Substitutions in a nanobody against a YlbF family regulator

The target is a YlbF family regulator from Eubacteriales, with this sequence: MGTEEKDKGTFSELTEILDKTKDLTVLLKETESYRNYCQSLEKLKARPELYKELNGFRRKNLELQVQDDAADYDDKTEELQKQYKNILMESVVMDFLSSEQAVCRMLREVYDVLYGAIDLDISYMEEE

Its site is almost entirely helical, with a hydrophobic patch among polar and charged side chains. The binder is a 112-residue nanobody that starts as: EVQLVESGGGLVQAGGSLRLSCVASGIPRKSFFMAWYRQPPGNERDWVATILGDDPYYADSVKGRFTVSRDNAKNTLYLQMNSLEPEDTATYYCWDFTNLIWGQGTLVTVSS

The two are predicted to dock like this:
């Protein structure tokens, strides 16, 4: 079986980058946070009414974050959490939300390292 | 930096009492929805108590024995544990639903 074909420059550079990226994704998927995320998501989907209610909460919570820089953000967040307290107190919901946050933080840290290492000139985006 | 730090764990005789503290620092949002969880050795994490605003809630296994409270001026959540039983042996964790962070845990060992 033929296994490879050589392509100068573009093939070897991109292929090596993609191979390293694949290794990185393996490490990310082996974290406890990612395993907990996947496991808790499976449990949530097995309870479709709970999953639907939690997604309702998550949409409303996101709307608060993007619509309103107002001084009453804390009060509105508290009221929303009181409205959904029964589902938010379930252990599978806590496991999902905490593991999702951990995964998102991990991905942010990876992106920050990448951006810090690659110095793109963005001076044209600054106002004068 | 945002973090929760638990303290107050230790070894105690059955029937005894302990008070756990969870101090929040660097939090970007007011922590009005907080909870205590515990993980017994070799077992899954179990919910213990929640405080939401001023309203406390308890797992059936700790009702009447444990009291959750907080001091907003000190950004500190408390768990008063009375009439401790060997089954209460666990690492106790503080959880902040508003800021989505866990503490590192404090070990409670109840000897018979």
């Amino acid at each position: 079986m033929g296994t490879e074909e050589k392509d100068k420059g573009t093939f070897s550079e991109l292929t090596e980058i993609l191979d390293k990226t694949k290794d990185l994704t393996v490490l990310l998927k082996e974290t406890e946070s990612y395993r907990n995320y996947c496991q808790s998501l499976e449990k949530l989907k097995a309870r479709p009414e709970l999953y639907k209610e939690l997604n309702g909460f998550r949409r409303k919570n996101l709307e608060l974050q993007v619509q309103d820089d107002a001084a009453d953000y804390d009060d509105k967040t508290e009221e929303l959490q009181k409205q959904y307290k029964n589902i938010l107190m379930e252990s599978v919901v806590m496991d999902f939300l905490s593991s999702e946050q951990a995964v998102c933080r991990m991905l942010r840290e990876v992106y920050d390292v990448l951006y810090g290492a690659i110095d793109l000139d963005i001076s044209y985006m600054e106002e004068e | 930096e945002v973090q929760l730090v638990e303290s107050g764990g230790g070894l105690v005789q059955a029937g005894g009492s302990l008070r756990l503290s969870c101090v929040a620092s660097g939090i970007p949002r007011k922590s009005f929805f907080m909870a205590w969880y515990r993980q017994p050795p070799g077992n899954e994490r179990d919910w213990v108590a929640t405080i939401l605003g001023d309203d406390p809630y308890y797992a059936d296994s700790v009702k009447g024995r444990f009291t959750v409270s907080r001091d907003n001026a000190k950004n500190t959540l408390y768990l008063q544990m009375n009439s401790l039983e060997p089954e209460d042996t666990a690492t106790y964790y503080c959880w902040d639903f508003t800021n989505l962070i866990w503490g590192q845990g404090t070990l409670v060992t109840v000897s018979s």

Numbering runs sequentially along each chain, without an antibody scheme. All structures and binding effects here are computed estimates that experiments would have to confirm. Each trial modifies the best design so far, called the reference, and is compared with it.

What does L to R at position 52, in CDR2, do?

Result: It is predicted to destabilize the complex greatly. Binder L52 rests against target K82 and K85, whereas the variant cannot be placed with confidence. Positive charge beside these lysines is a plausible cause.

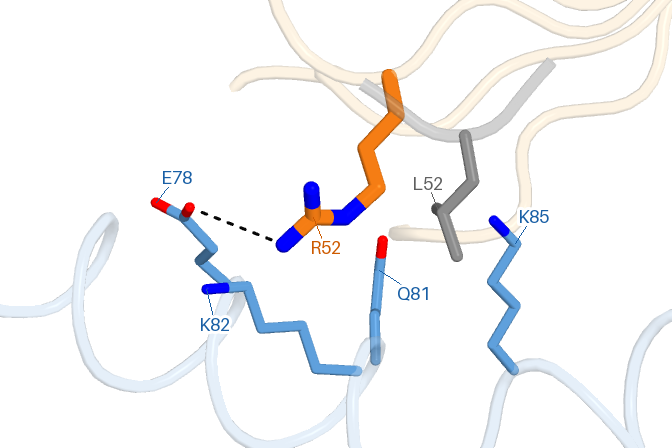
L to R at position 52 near target K82 and K85, with the old side chain gray, the new orange and target residues blue. These views use one predicted model apiece and draw its polar contacts as dashes; the description keeps to bonds found in a majority of the models.

How does F to L at position 32, in CDR1, fare?

Result: The design ranks higher and becomes the reference. Both side chains touch target E78, while contact with target M89 passes from binder F33 to F97. The smaller residue may let neighboring loops settle better.

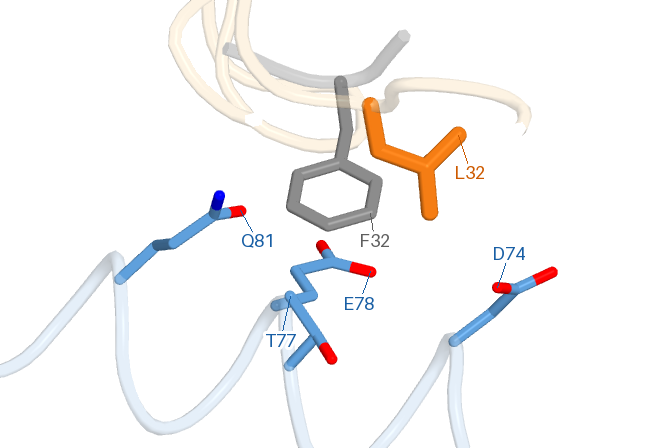
F to L at position 32, near target E78.

What follows from F to L at position 33 with F to M at position 97?

Result: Predicted affinity is much lower. In CDR1, L33 keeps target L88 and makes a backbone hydrogen bond to Q81. In CDR3, M97 trades target M89 and M94 for F57 and L97, and binder L100 loses target Q101. Neither substitution can be blamed alone.

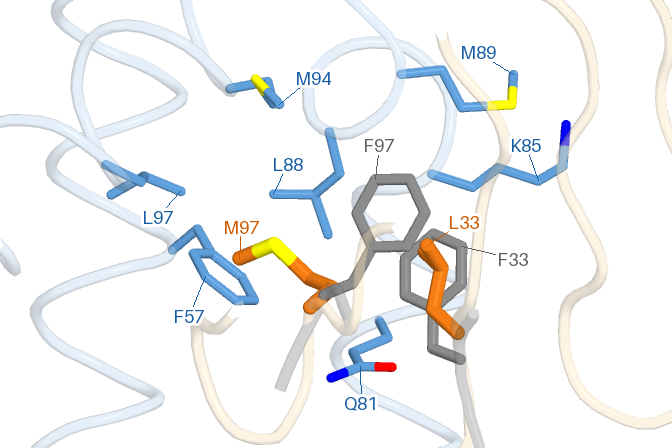
F to L at position 33 and F to M at position 97, near target F57, Q81 and L88.

What about F to L at position 33 with L to E at position 100?

Result: The pair is computed to be favorable and is carried forward. The pose shifts, with L33 touching target L88 and M94 instead of Q81 and L88. In CDR3, E100 gives up target L97, keeps Q101 and hydrogen-bonds to Q65. Binder K30 gains a salt bridge to target E78. These contacts may help, but the substitutions' shares cannot be separated.

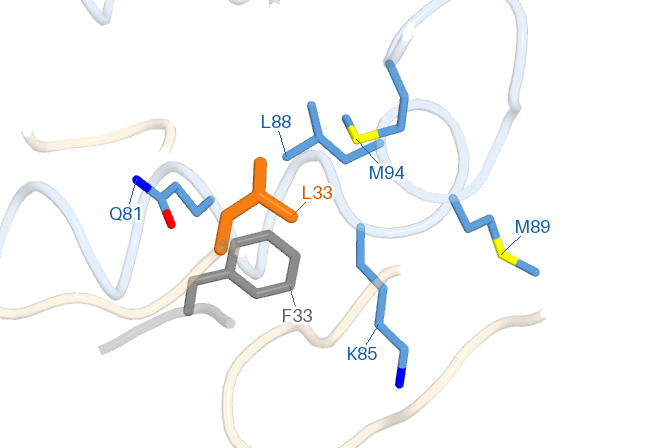
F to L at position 33, near target L88 and M94.

How does W to Y at position 95, in CDR3, compare?

Result: The variant is a far poorer predicted binder. W95 lies against target L97, S98 and Q101 and hydrogen-bonds to Q101. With tyrosine, no reliable arrangement emerges, suggesting that the smaller ring cannot replace the broad indole.

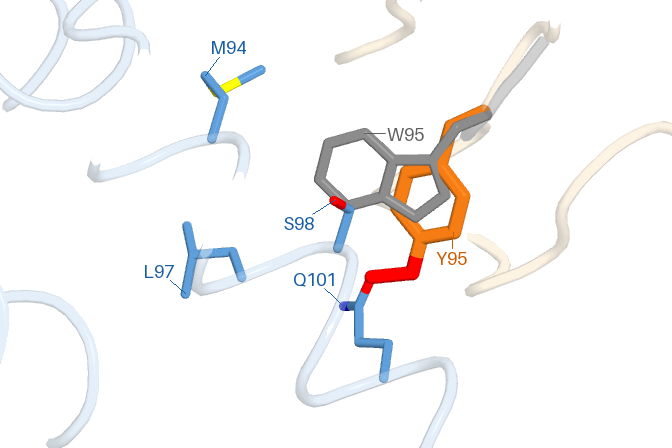
W to Y at position 95, near target L97, S98 and Q101.

What happens with L to Y at position 52?

Result: It ranks far lower. Leucine touches target Q81 and K85; tyrosine touches K85 and M89 and hydrogen-bonds to the K82 backbone. However, binder L33 loses target L88 and M94, so the bulkier ring may disturb nearby hydrophobic packing.

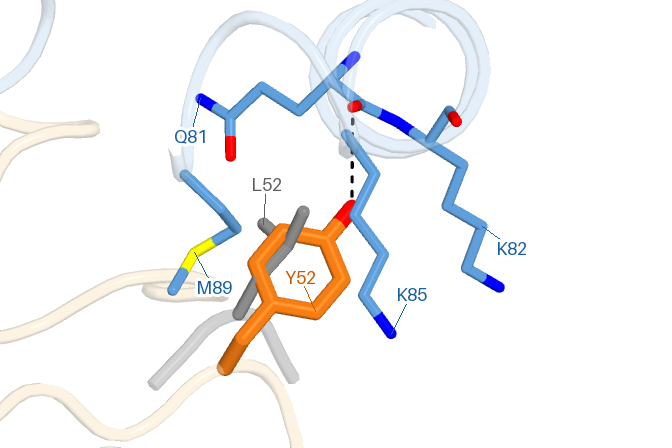
L to Y at position 52, near target K82, K85 and M89.

What is the effect of L to D at position 32?

Result: Predicted affinity is about the same, and leucine stays. Aspartate brings like charge close to target E78, while binder R29 gains a salt bridge to target D68. These effects may offset each other.

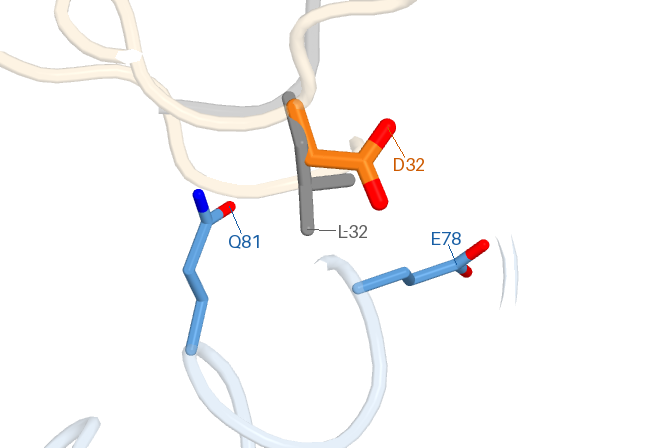
L to D at position 32, near target E78 and Q81.

And L to M at position 32?

Result: The design ranks about level, leaving the reference unchanged. Methionine keeps target E78 but not Q81, which suggests that this position's contact with Q81 matters little.

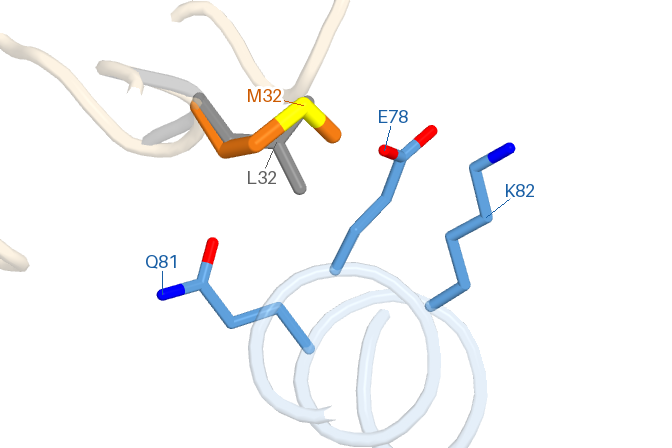
L to M at position 32, near target E78 and Q81.

How does L to Y at position 52 fare alongside E to D at position 100?

Result: Together they are computed to be strongly unfavorable. Y52 keeps target Q81 but loses K85. The shorter D100 exchanges the hydrogen bond to target Q65 for a salt bridge with R105. Tyrosine's earlier result suggests it could account for the drop, leaving aspartate's effect uncertain.

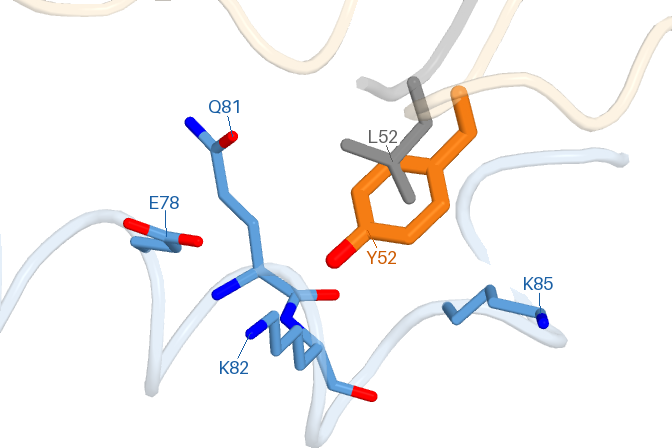
L to Y at position 52, near target Q81 and K85.

What does T to N at position 98, in CDR3, do?

Result: It is predicted to stabilize the complex and joins the reference. Threonine hydrogen-bonds to target Q81, whereas asparagine only grazes T77 and Q81 here. The contacts do not explain the gain.

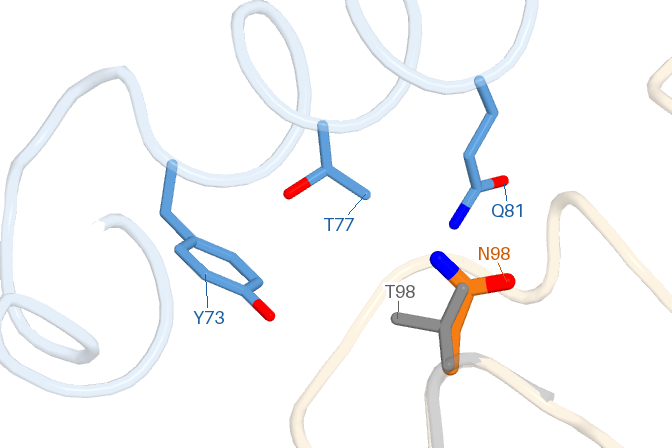
T to N at position 98, near target T77 and Q81.

How does L to Y at position 32 compare?

Result: It is computed to be roughly neutral and is not kept. The ring retains target E78, leaves T77 and reaches Q81 and K82, while binder L52 loses target Q81. This position appears to tolerate varied side chains.

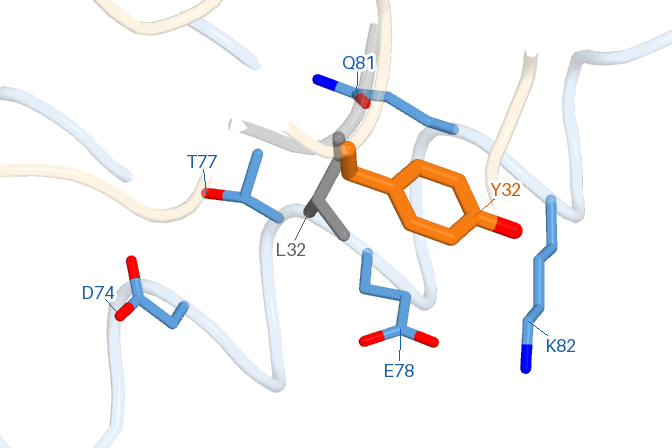
L to Y at position 32, near target E78, Q81 and K82.

What comes of Y to K at position 57 with F to Y at position 97?

Result: The ranking hardly moves, so the reference stands. In CDR2, K57 preserves contact with target M89. Y97 adds a hydrogen bond to target N61, but the framework loses hydrogen bonds to target E32 and S98, possibly cancelling any benefit.

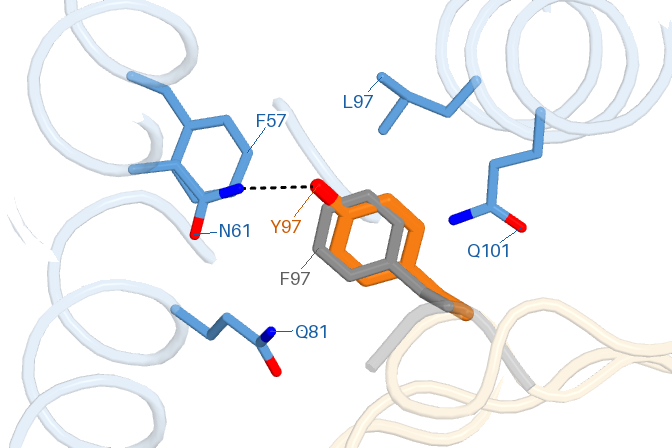
F to Y at position 97, near target F57, N61 and Q101.

What about Y to I at position 57 with D to R at position 96?

Result: This is a much poorer predicted binder. I57 still meets target M89, and CDR3 position 96 only brushes target Q101 before and after. CDR1 gains hydrogen bonds to target Q81 but loses one to D74. The charge reversal might reshape the loops, though neither substitution is isolated.

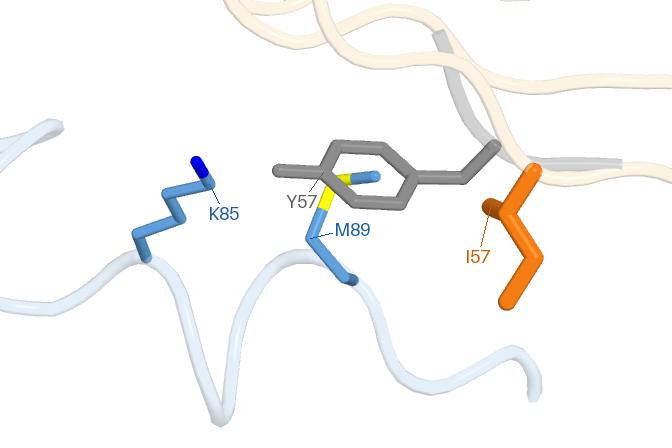
Y to I at position 57, near target K85 and M89.

What happens with L to G at position 33 and Y to H at position 57?

Result: The pair is predicted to destabilize the complex severely. Glycine lacks the side chain that reaches target L88 and M94, histidine meets target K85 instead of M89, and the pose shifts. Lost hydrophobic packing is a likely contributor.

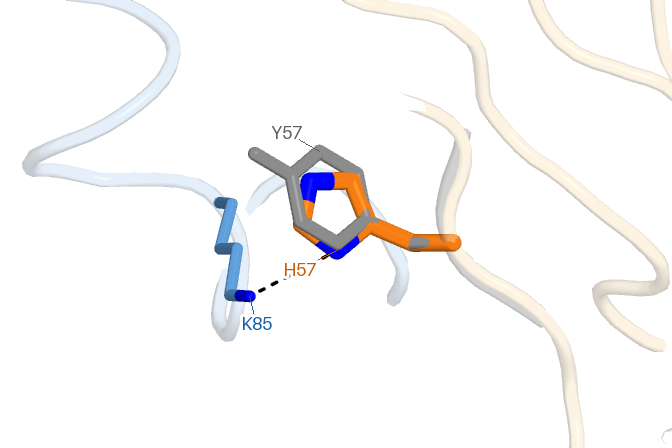
Y to H at position 57, near target K85, with the old binder laid onto the new pose.

How does Y to S at position 57 fare with F to Y at position 97?

Result: Predicted affinity is essentially unchanged, and neither is kept. Serine still touches target M89 and hydrogen-bonds to its backbone, while Y97 again bonds to target N61. Lost hydrogen bonds to target E32 and Q65 may balance these gains.

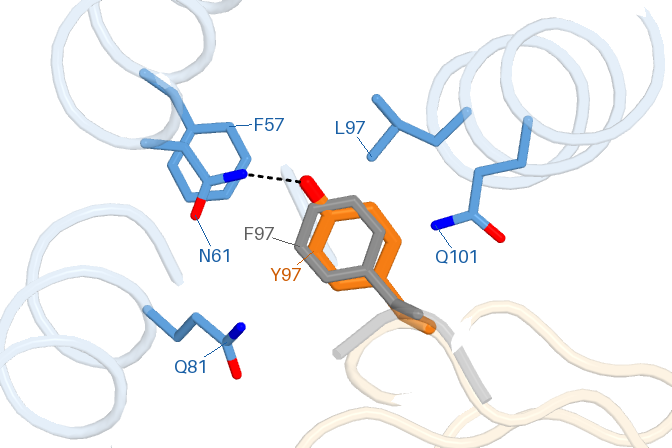
F to Y at position 97, near target N61, L97 and Q101.

What follows from P to T at position 56 with Y to K at position 57?

Result: The design is a better predicted binder and becomes the reference. Proline has no steady target contact; threonine lightly touches target M89, which K57 also meets. Binder T50, D55 and W95 gain contact with target M89, K85 and M94, respectively. Removing proline may relax CDR2, but those same gains accompany K57 in the earlier neutral pair, so they do not fully explain the outcome.

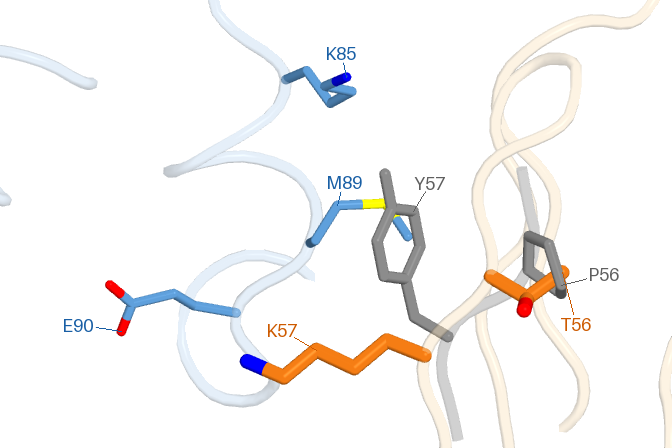
P to T at position 56 and Y to K at position 57, near target K85, M89 and E90.

What is the effect of L to V at position 52 with F to Y at position 97?

Result: The design ranks lower and is set aside. Valine keeps target Q81 and K85 and adds M89, and Y97 bonds to target N61, but framework hydrogen bonds to target E32 and S98 are lost. Since Y97 appears in neutral pairs, the shorter, branched valine is a plausible but unproven cause.

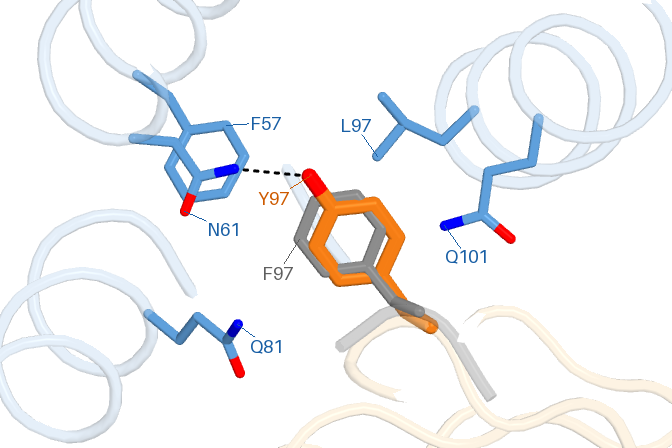
F to Y at position 97, near target F57, N61 and Q81.

The best design overall ranks far higher than the start. It carries F to L at positions 32 and 33, P to T at position 56, Y to K at position 57, T to N at position 98 and L to E at position 100.

Its sequence is: EVQLVESGGGLVQAGGSLRLSCVASGIPRKSLLMAWYRQPPGNERDWVATILGDDTKYADSVKGRFTVSRDNAKNTLYLQMNSLEPEDTATYYCWDFNNEIWGQGTLVTVSS

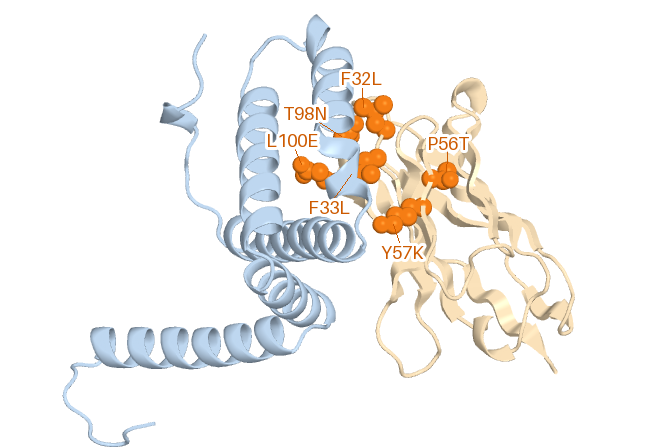
The final complex, with the target pale blue, the binder pale orange and side chains that differ from the start as orange spheres.

The predictions favor a binder that covers target L88, M94 and L97 with hydrophobic side chains: leucine at binder position 33, tryptophan at 95 and an aromatic ring at 97. Leucine is preferred at position 52, against target Q81 and K85. Around this core, binder K30, E44 and D55 pair with the opposite charges of target E78, R35 and K85, while binder Y37 hydrogen-bonds to target D95 and S98.

They also favor asparagine at binder position 98 and, as parts of pairs, glutamate at 100 and threonine at 56 with lysine at 57. Position 32 accepts several chemistries. They disfavor arginine or tyrosine at 52, tyrosine at 95, and the combinations containing glycine at 33, arginine at 96 or methionine at 97. Avoid counting on an extra hydrogen bond or salt bridge when it comes at the cost of existing packing.